Researcher: The target is a response regulator transcription factor from the Terrabacteria group, possibly just one domain of it: MMPQVFPELTDREREILNLIAQGYNNSDIAHRLVLSLKTVANHVSNIFSKLQVADRAQAIIRAREAGLGKE

The starting binder is a nanobody: QVQLVESGGGLVQAGGSLRLSCAVSGRDFSIFLMGWFRQAPGKEREFVAGIFWDDGIIYVADSAKGRFTISRDNAKNSVYLQMDSLKPEDTALYYCAALVRPPSARSRPGNLDLYWGQGTQVTVSS

This is the structural model for those sequences.
């Protein structure tokens, strides 16, 4: 059994983080997941809080390091 | 393919300065994001600073704000970390990281490759 990366994230948050790690901006994520931009922004804020990162660059690199962002 | 070469580390007294450099070499890539991470013995690797290549927006970790400045030279595919007011707590192995796109005709999200440098040691004595 393999531990799930970032177990503190919900499934939706993990899905969004995976797209962040692929380089998608909030507008692209909203379009791809059929969500409002506001909803995506709220999820991104929660993701950053749970990962204890201050910004998107940190989130992208940390997620890629953990193996996310690969299609 | 793509290689990262860091330089500029060394031994310095507290309060001193160092400038780290990282150059990306290779063929058939474009830089999306570059940054610096560091790892002290017995600690997890932590983010220090990053810069998005297209718009130049930067991010700096709270522990480094006001002391460290990240910059880039697009022509040389290089990123720099100016470290001022160094403290013994800044002692660590500093890694350059780069997210790059291949030059394929469809530079789509998800076509990013992550590369790490070998690391350059920074040691700050009191």
């Amino acid at each position: 059994m393999m531990p799930q990366v970032f177990p503190e994230l919900t499934d939706r948050e993990r899905e969004i983080l995976n797209l962040i790690a692929q380089g998608y901006n909030n507008s692209d994520i909203a379009h791809r997941l059929v969500l409002s931009l506001k909803t995506v922004a709220n999820h991104v804020s929660n993701i950053f809080s749970k990962l204890q990162v201050a910004d998107r660059a940190q989130a992208i690199i940390r997620a890629r390091e953990a193996g996310l962002g690969k299609e | 393919q793509v290689q990262l070469v860091e330089s500029g580390g060394g031994l310095v007294q507290a309060g001193g300065s160092l400038r780290l450099s990282c150059a990306v070499s290779g063929r058939d890539f474009s830089i999306f994001l570059m940054g610096w991470f560091r790892q002290a013995p017995g600690k997890e690797r932590e983010f220090v600073a990053g810069i998005f290549w297209d718009d130049g927006i930067i991010y700096v970790a709270d522990s480094a704000k006001g002391r460290f400045t990240i910059s880039r030279d697009n022509a040389k595919n290089s990123v720099y970390l100016q470290m001022d007011s160094l403290k013994p707590e800044d002692t660590a192995l500093y890694y350059c990281a780069a997210l790059v796109r291949p030059p394929s005709a469809r530079s789509r999200p998800g076509n990013l490759d992550l590369y790490w440098g070998q690391g350059t040691q920074v040691t700050v004595s009191s």

Numbering is sequential along each chain, not by an antibody scheme. How does the nanobody sit?

Modeller: Every structure and outcome here is computed rather than measured. The binder's L33, F37, F52, L99 and W116 cover a hydrophobic helical patch formed by target A57, I60 and I61. Framework F47 meets target Q58, and R45 forms a salt bridge with target E65, while CDR3 reaches target Q22, Y24 and R64. Each variant is compared with the incumbent, the best design so far, and its edits carry forward only if it takes that place.

Researcher: Binder F52, in CDR2, rests against target A57 and I60, and the backbone of L112, in CDR3, hydrogen-bonds to target R64. What happens with F52→S and L112→S?

Modeller: The modelled interface deteriorates, and the binder has no reliable placement. Serine probably leaves the patch poorly covered at 52, though either edit could be responsible.

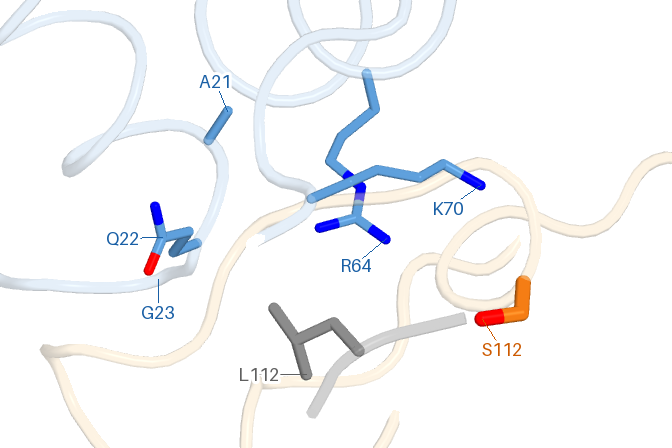
L112→S on the earlier pose near target Q22 and R64, with the old side chain gray, the new one orange and target residues blue. These views use one predicted model apiece and draw its polar contacts as dashes; the text follows the consensus of the predictions, so the two can differ.

Researcher: What about F52→Y, at that same A57 and I60 contact, with I58→Q, a CDR2 position that makes no lasting contact?

Modeller: This variant underperforms in silico, with an uncertain pose. Tyrosine keeps the ring but adds a hydroxyl that may lack a partner in nonpolar surroundings. The effect of Q58 in the binder can't be separated out.

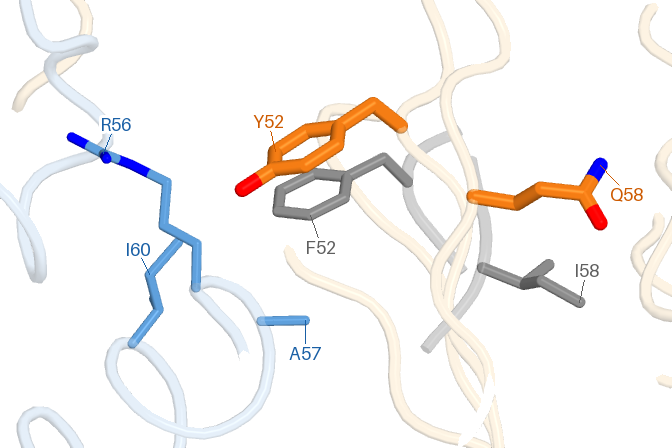
F52→Y and I58→Q, with target R56, A57 and I60.

Researcher: In CDR3, L99 lies against target I61 and R64, while L114 grazes those residues and target E65. How do L99→Q and L114→Q fare?

Modeller: Predicted binding is reduced, and no dependable pose emerges. Bringing polar amides up to target I61 may cost hydration without enough hydrogen bonding in return.

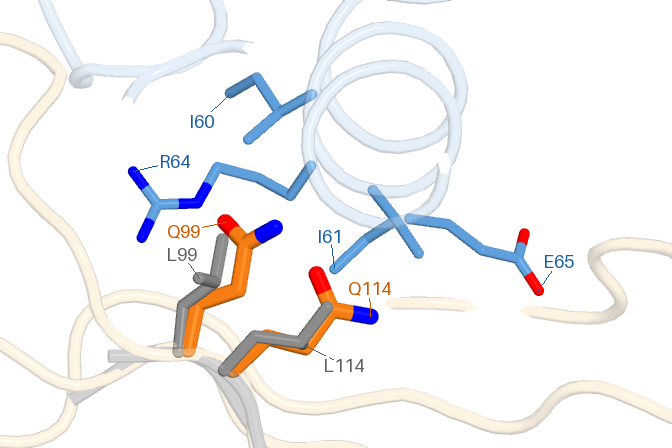
L99→Q and L114→Q laid onto the earlier pose, beside target I60, I61, R64 and E65.

Researcher: G110, also in CDR3, makes a backbone-to-backbone hydrogen bond with target Q22. What does G110→W do?

Modeller: It is predicted to be roughly neutral, so the incumbent stays. The pose is uncertain, which leaves open whether the bond survives or the large indole finds room.

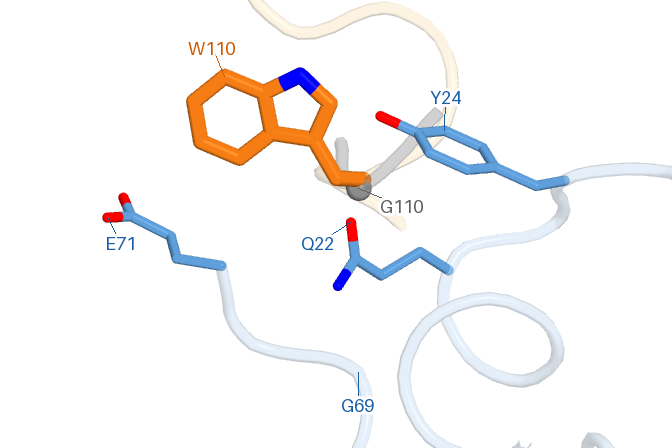
G110→W, with target Q22, Y24, G69 and E71.

Researcher: And L99→E alone, where the leucine meets target I61 and R64?

Modeller: That edit is predicted to be deleterious, with no trustworthy pose. Glutamate could in principle pair with target R64, but the cost of burying a charge beside I61 probably outweighs that.

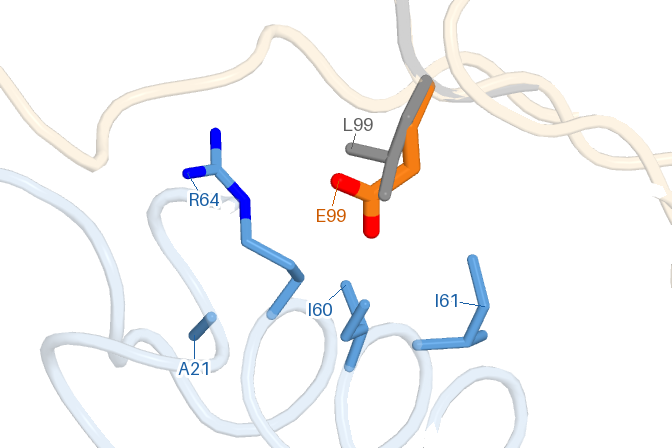
L99→E on the earlier pose, near target I60, I61 and R64.

Researcher: F32 in CDR1 touches target G23, and Y59 in CDR2 lies against target D55 and A57. What of F32→P with Y59→F?

Modeller: Together they are predicted to weaken binding, and the binder's position is unresolved. Proline removes an aromatic contact and constrains the backbone, while phenylalanine gives up a hydroxyl near an acidic residue. Either could matter.

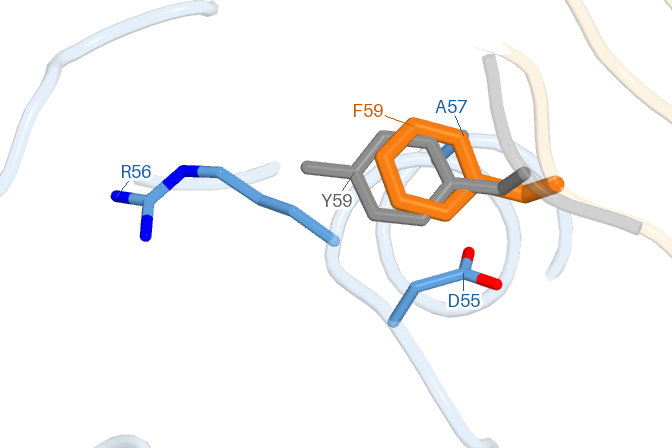
Y59→F, with target D55, R56 and A57.

Researcher: Take L99→G and L114→W, changing the firmer and the lighter contact with target I61 and R64.

Modeller: The pair underperforms in silico and yields no settled pose. Glycine may leave a gap and loosen CDR3, and tryptophan may be too bulky to compensate from its own position.

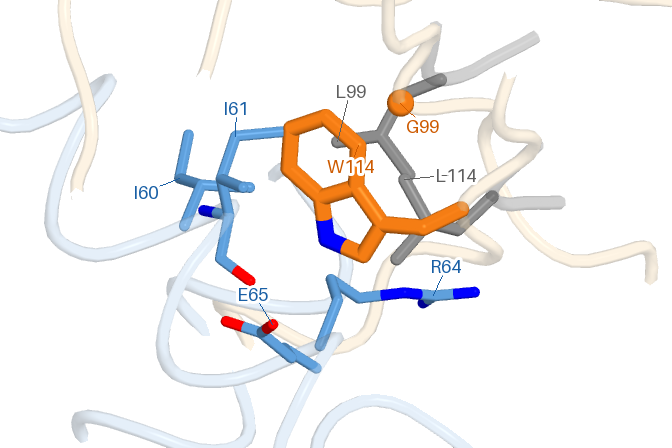
L99→G and L114→W on the earlier pose, beside target I60, I61, R64 and E65.

Researcher: P109 in CDR3 sits against target Y24. What about P109→L, with L114→P at the glancing contact with target I61, R64 and E65?

Modeller: Predicted binding is reduced, without a convincing pose. Removing a proline at one place and adding one at another could reshape the loop, even though both new residues are nonpolar.

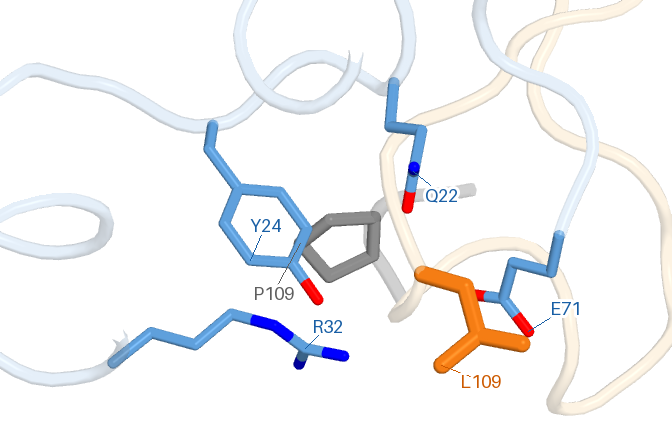
P109→L on the earlier pose, near target Q22, Y24 and R32.

Researcher: L33 in CDR1 contacts target A57 and I61. How does L33→E do?

Modeller: The modelled interface deteriorates, and the docking is uncertain. This lone edit would put a carboxylate against the middle of the hydrophobic patch, where losing its surrounding water is probably costly.

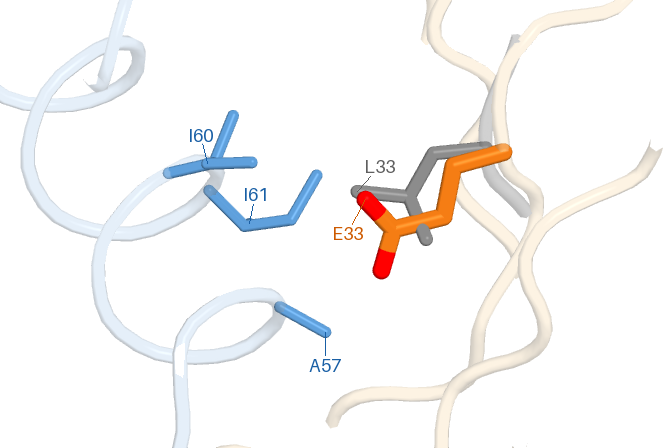
L33→E on the earlier pose, facing target A57, I60 and I61.

Researcher: Next comes Y59→Q, at the contact with target D55 and A57, plus N111→T, a CDR3 position with no persistent contact.

Modeller: This variant outperforms the start in silico and becomes the incumbent. Q59 still lies against target D55 and now hydrogen-bonds to the backbone of target R56 and A57, while T111 stays unengaged. Binder F47 also gains contact with target D55, and L114 settles against target I61 and E65. A flexible amide plausibly suits that exposed backbone better than a ring, although T111 may contribute indirectly.

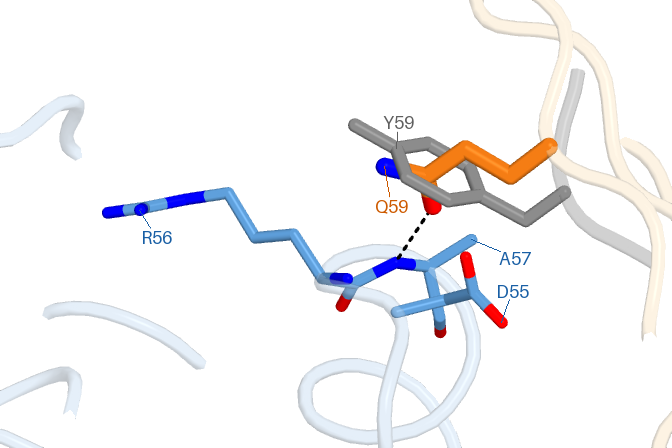
Y59→Q, with target D55, R56 and A57.

Researcher: In this incumbent, F52 touches target R56, A57 and I60, and P109 touches target Q22. What follows from F52→I and P109→N?

Modeller: Predicted binding is sharply reduced, and no reliable pose is found. Isoleucine is hydrophobic but may not reproduce the ring's flat surface, and asparagine makes 109 more polar and flexible. The loss can't be assigned to either alone.

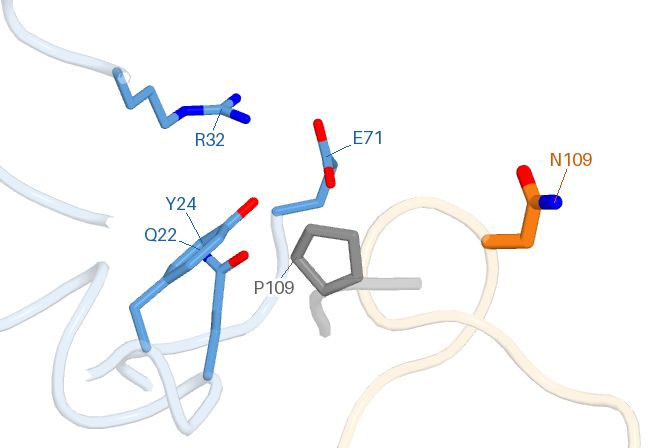
P109→N on the earlier pose, near target Q22, Y24 and R32.

Researcher: Suppose Q59→Y restores tyrosine where glutamine bonds to the backbone of target R56 and A57, and P109→R changes the contact with target Q22.

Modeller: The modelled interface deteriorates markedly, leaving the placement in doubt. Tyrosine presumably forfeits the amide's hydrogen bonds, and a long, charged arginine may fit poorly at 109.

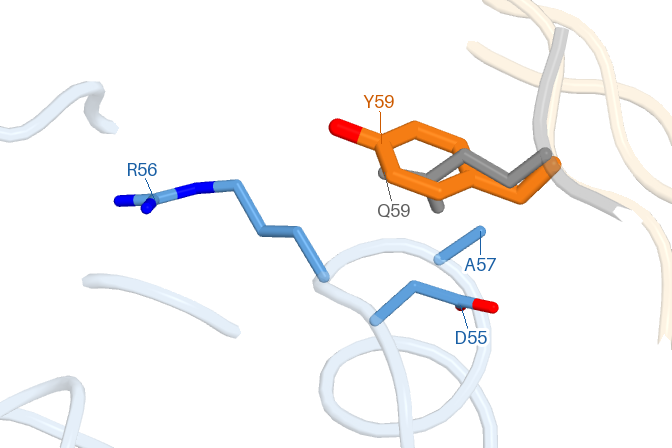
Q59→Y, with target D55, R56 and A57.

Researcher: What about P109→V, again at the target Q22 contact, with I57→T, a CDR2 residue that has no regular partner on the target?

Modeller: Predicted binding is improved, and both edits enter the incumbent. V109 nestles against target Y24, and binder G110 recovers the backbone bond to target Q22 seen at the start. T57 remains out of contact. A compact nonpolar side chain may suit the tyrosine ring while letting the loop align, but valine's share isn't isolated.

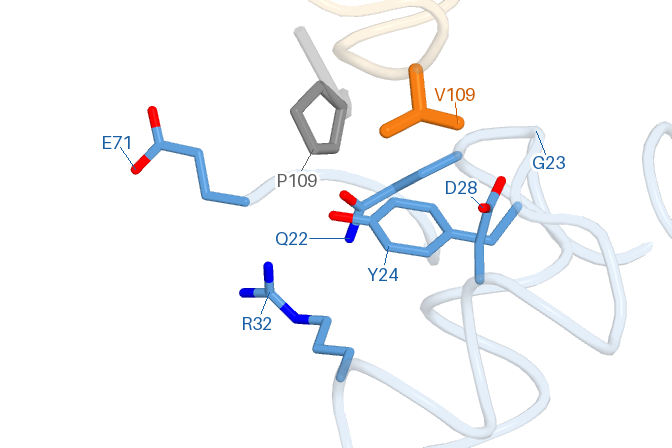
P109→V, with target Q22, G23, Y24 and D28.

Researcher: L99 now contacts target I60, I61 and R64, and G110 has that bond to target Q22. How do L99→R and G110→H fare?

Modeller: They are predicted to weaken binding greatly, with no credible pose. Arginine would bring positive charge beside the isoleucines and target R64, which is probably unfavorable. Histidine might also disturb the turn at 110.

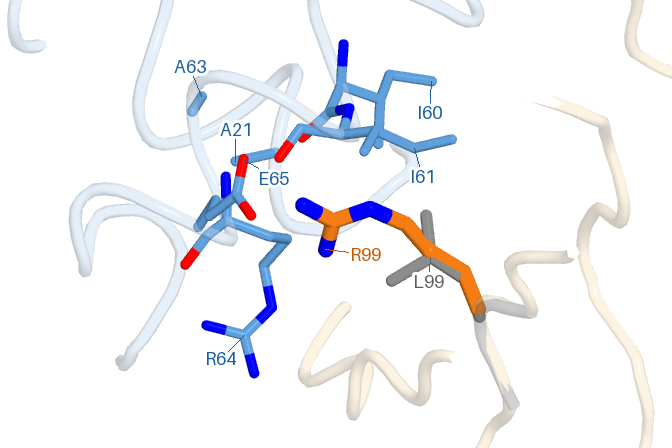
L99→R on the earlier pose, near target I60, I61 and R64.

Researcher: And I58→T by itself? That binder isoleucine makes no sustained contact with the target.

Modeller: It is predicted to be strongly beneficial and is carried forward. T58 makes no lasting contact either, but over in CDR3, T111 gains a hydrogen bond to the backbone of target G69. The gain belongs to this edit, yet the contacts don't explain how it arises. An indirect effect on the binder's conformation is possible.

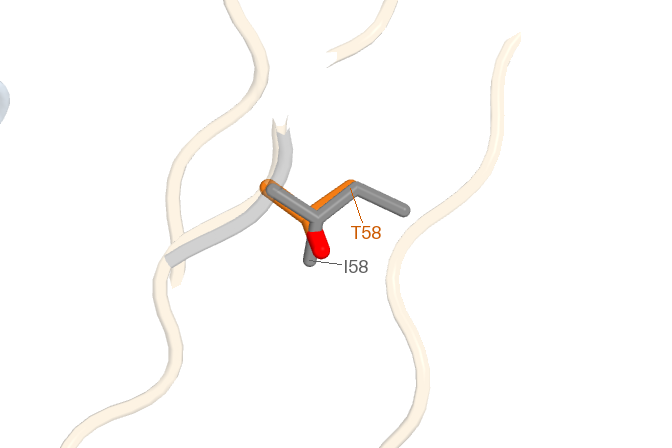
I58→T, with no target residue close enough to be drawn.

Researcher: Consider D54→A, at a CDR2 position without a stable contact, and L99→T, where leucine meets target I60, I61 and R64.

Modeller: The modelled interface improves, making this the incumbent. A54 stays unengaged, T99 only brushes target I61, and binder L112 gains side-chain packing against target R64. So leucine's full contact is dispensable here. Threonine, short, branched and uncharged, may be tolerated where longer polar residues or glycine fit badly, and the benefit could equally come from removing the charge at 54.

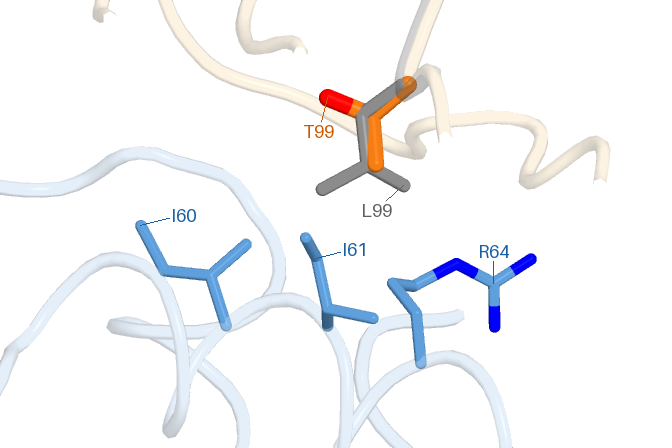
L99→T, with target I60, I61 and R64.

Researcher: G50 in CDR2 just skims target A57, and V109 rests on target Y24. What do G50→N and V109→I give?

Modeller: This variant underperforms badly in silico, and its pose is unreliable. There may be little room for a side chain between position 50 and target A57. Isoleucine is a modest change from valine, but can't be cleared of a role.

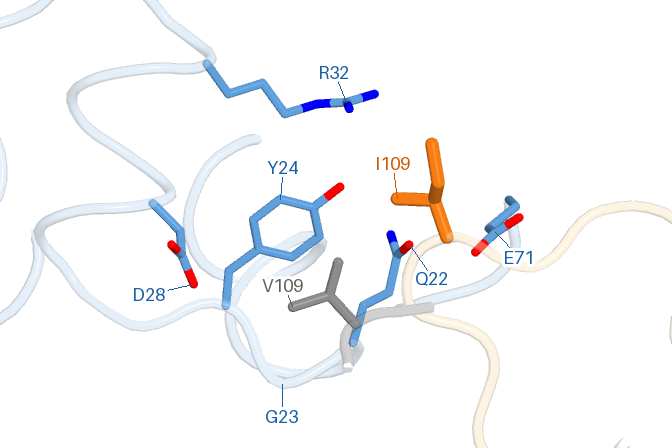
V109→I on the earlier pose, near target Q22, Y24 and D28.

Researcher: L112 now lies against target Q22 and R64, with its backbone bonded to R64. What happens with L112→D?

Modeller: The edit is predicted to be severely deleterious. The pose shifts, and D112 holds no consistent contact. The binder also loses R108's salt bridge with target D28, V109's contact with target Y24 and G110's bond to target Q22. Leucine probably anchors this stretch of CDR3 through nonpolar packing, which aspartate cannot replace despite the nearby arginine.

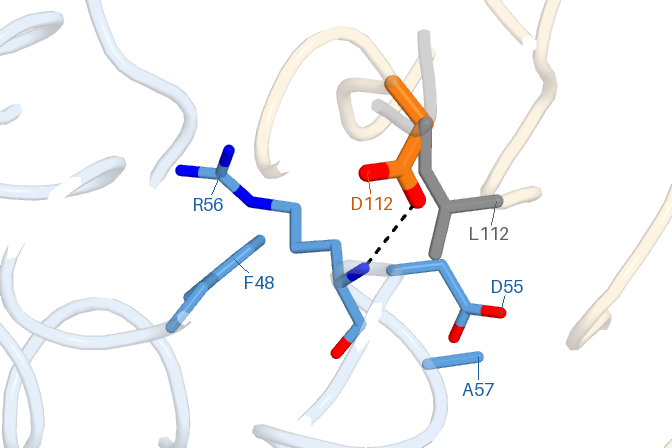
L112→D, with the old binder laid onto the new pose and target F48, D55, R56 and A57 drawn.

Researcher: What about G50→D, at the faint contact with target A57, together with G110→V, at the backbone bond to target Q22?

Modeller: Predicted binding is much reduced, with no well-defined pose. Aspartate may crowd target A57 and bury a charge, while branched valine could restrict the turn. Since tryptophan at 110 is about neutral in the starting design, glycine there can't be called essential.

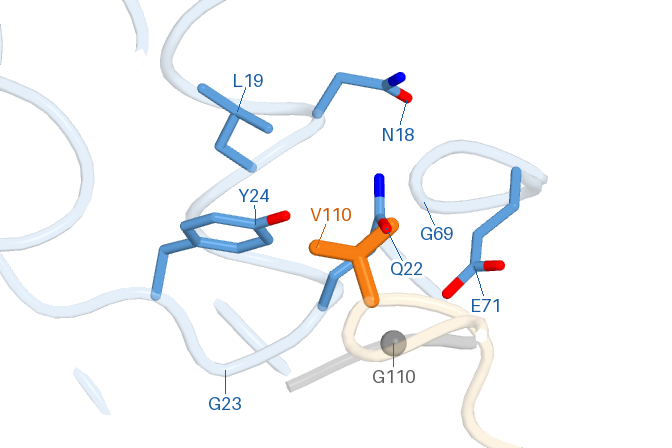
G110→V on the earlier pose, near target Q22, G23 and Y24.

Researcher: Which design comes out best overall?

Modeller: The one carrying D54→A, I57→T, I58→T, Y59→Q, L99→T, P109→V and N111→T. It far outperforms the start in silico, and its interface is modelled with confidence: QVQLVESGGGLVQAGGSLRLSCAVSGRDFSIFLMGWFRQAPGKEREFVAGIFWADGTTQVADSAKGRFTISRDNAKNSVYLQMDSLKPEDTALYYCAATVRPPSARSRVGTLDLYWGQGTQVTVSS

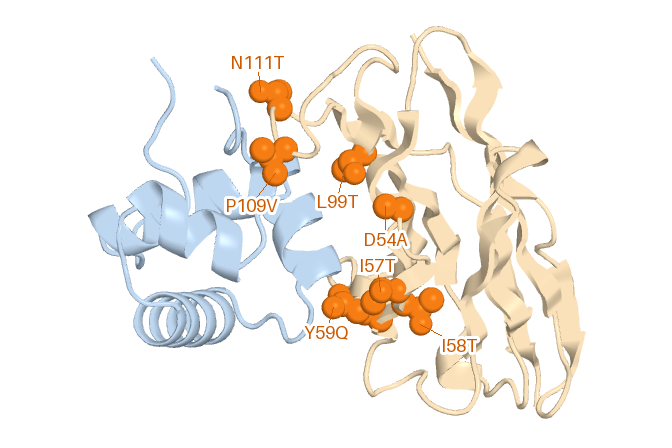
The final complex, with the target pale blue, the binder pale orange and side chains that differ from the start as orange spheres.

Researcher: What does this target want from a binder?

Modeller: The predictions favor nonpolar cover over target A57, I60 and I61, supplied by binder L33, F37, F47, F52, L114 and W116. Around it they favor polar partners: Q59 for the backbone of target R56 and A57, R45 for target E65, and R108 for target D28. CDR3 does best with a compact V109 against target Y24 and a hydrophobic L112 against target Q22 and R64, while G110 bonds to the backbone of target Q22 and T111 to that of G69 and E71. Threonine is favored at 58, away from the contacts, and tolerated at 99.

The predictions argue most directly against acidic side chains at binder 33, 99 and 112, even where a target arginine is close. Replacing F52 or adding a side chain at G50 also looks unfavorable, though that evidence comes only from paired edits.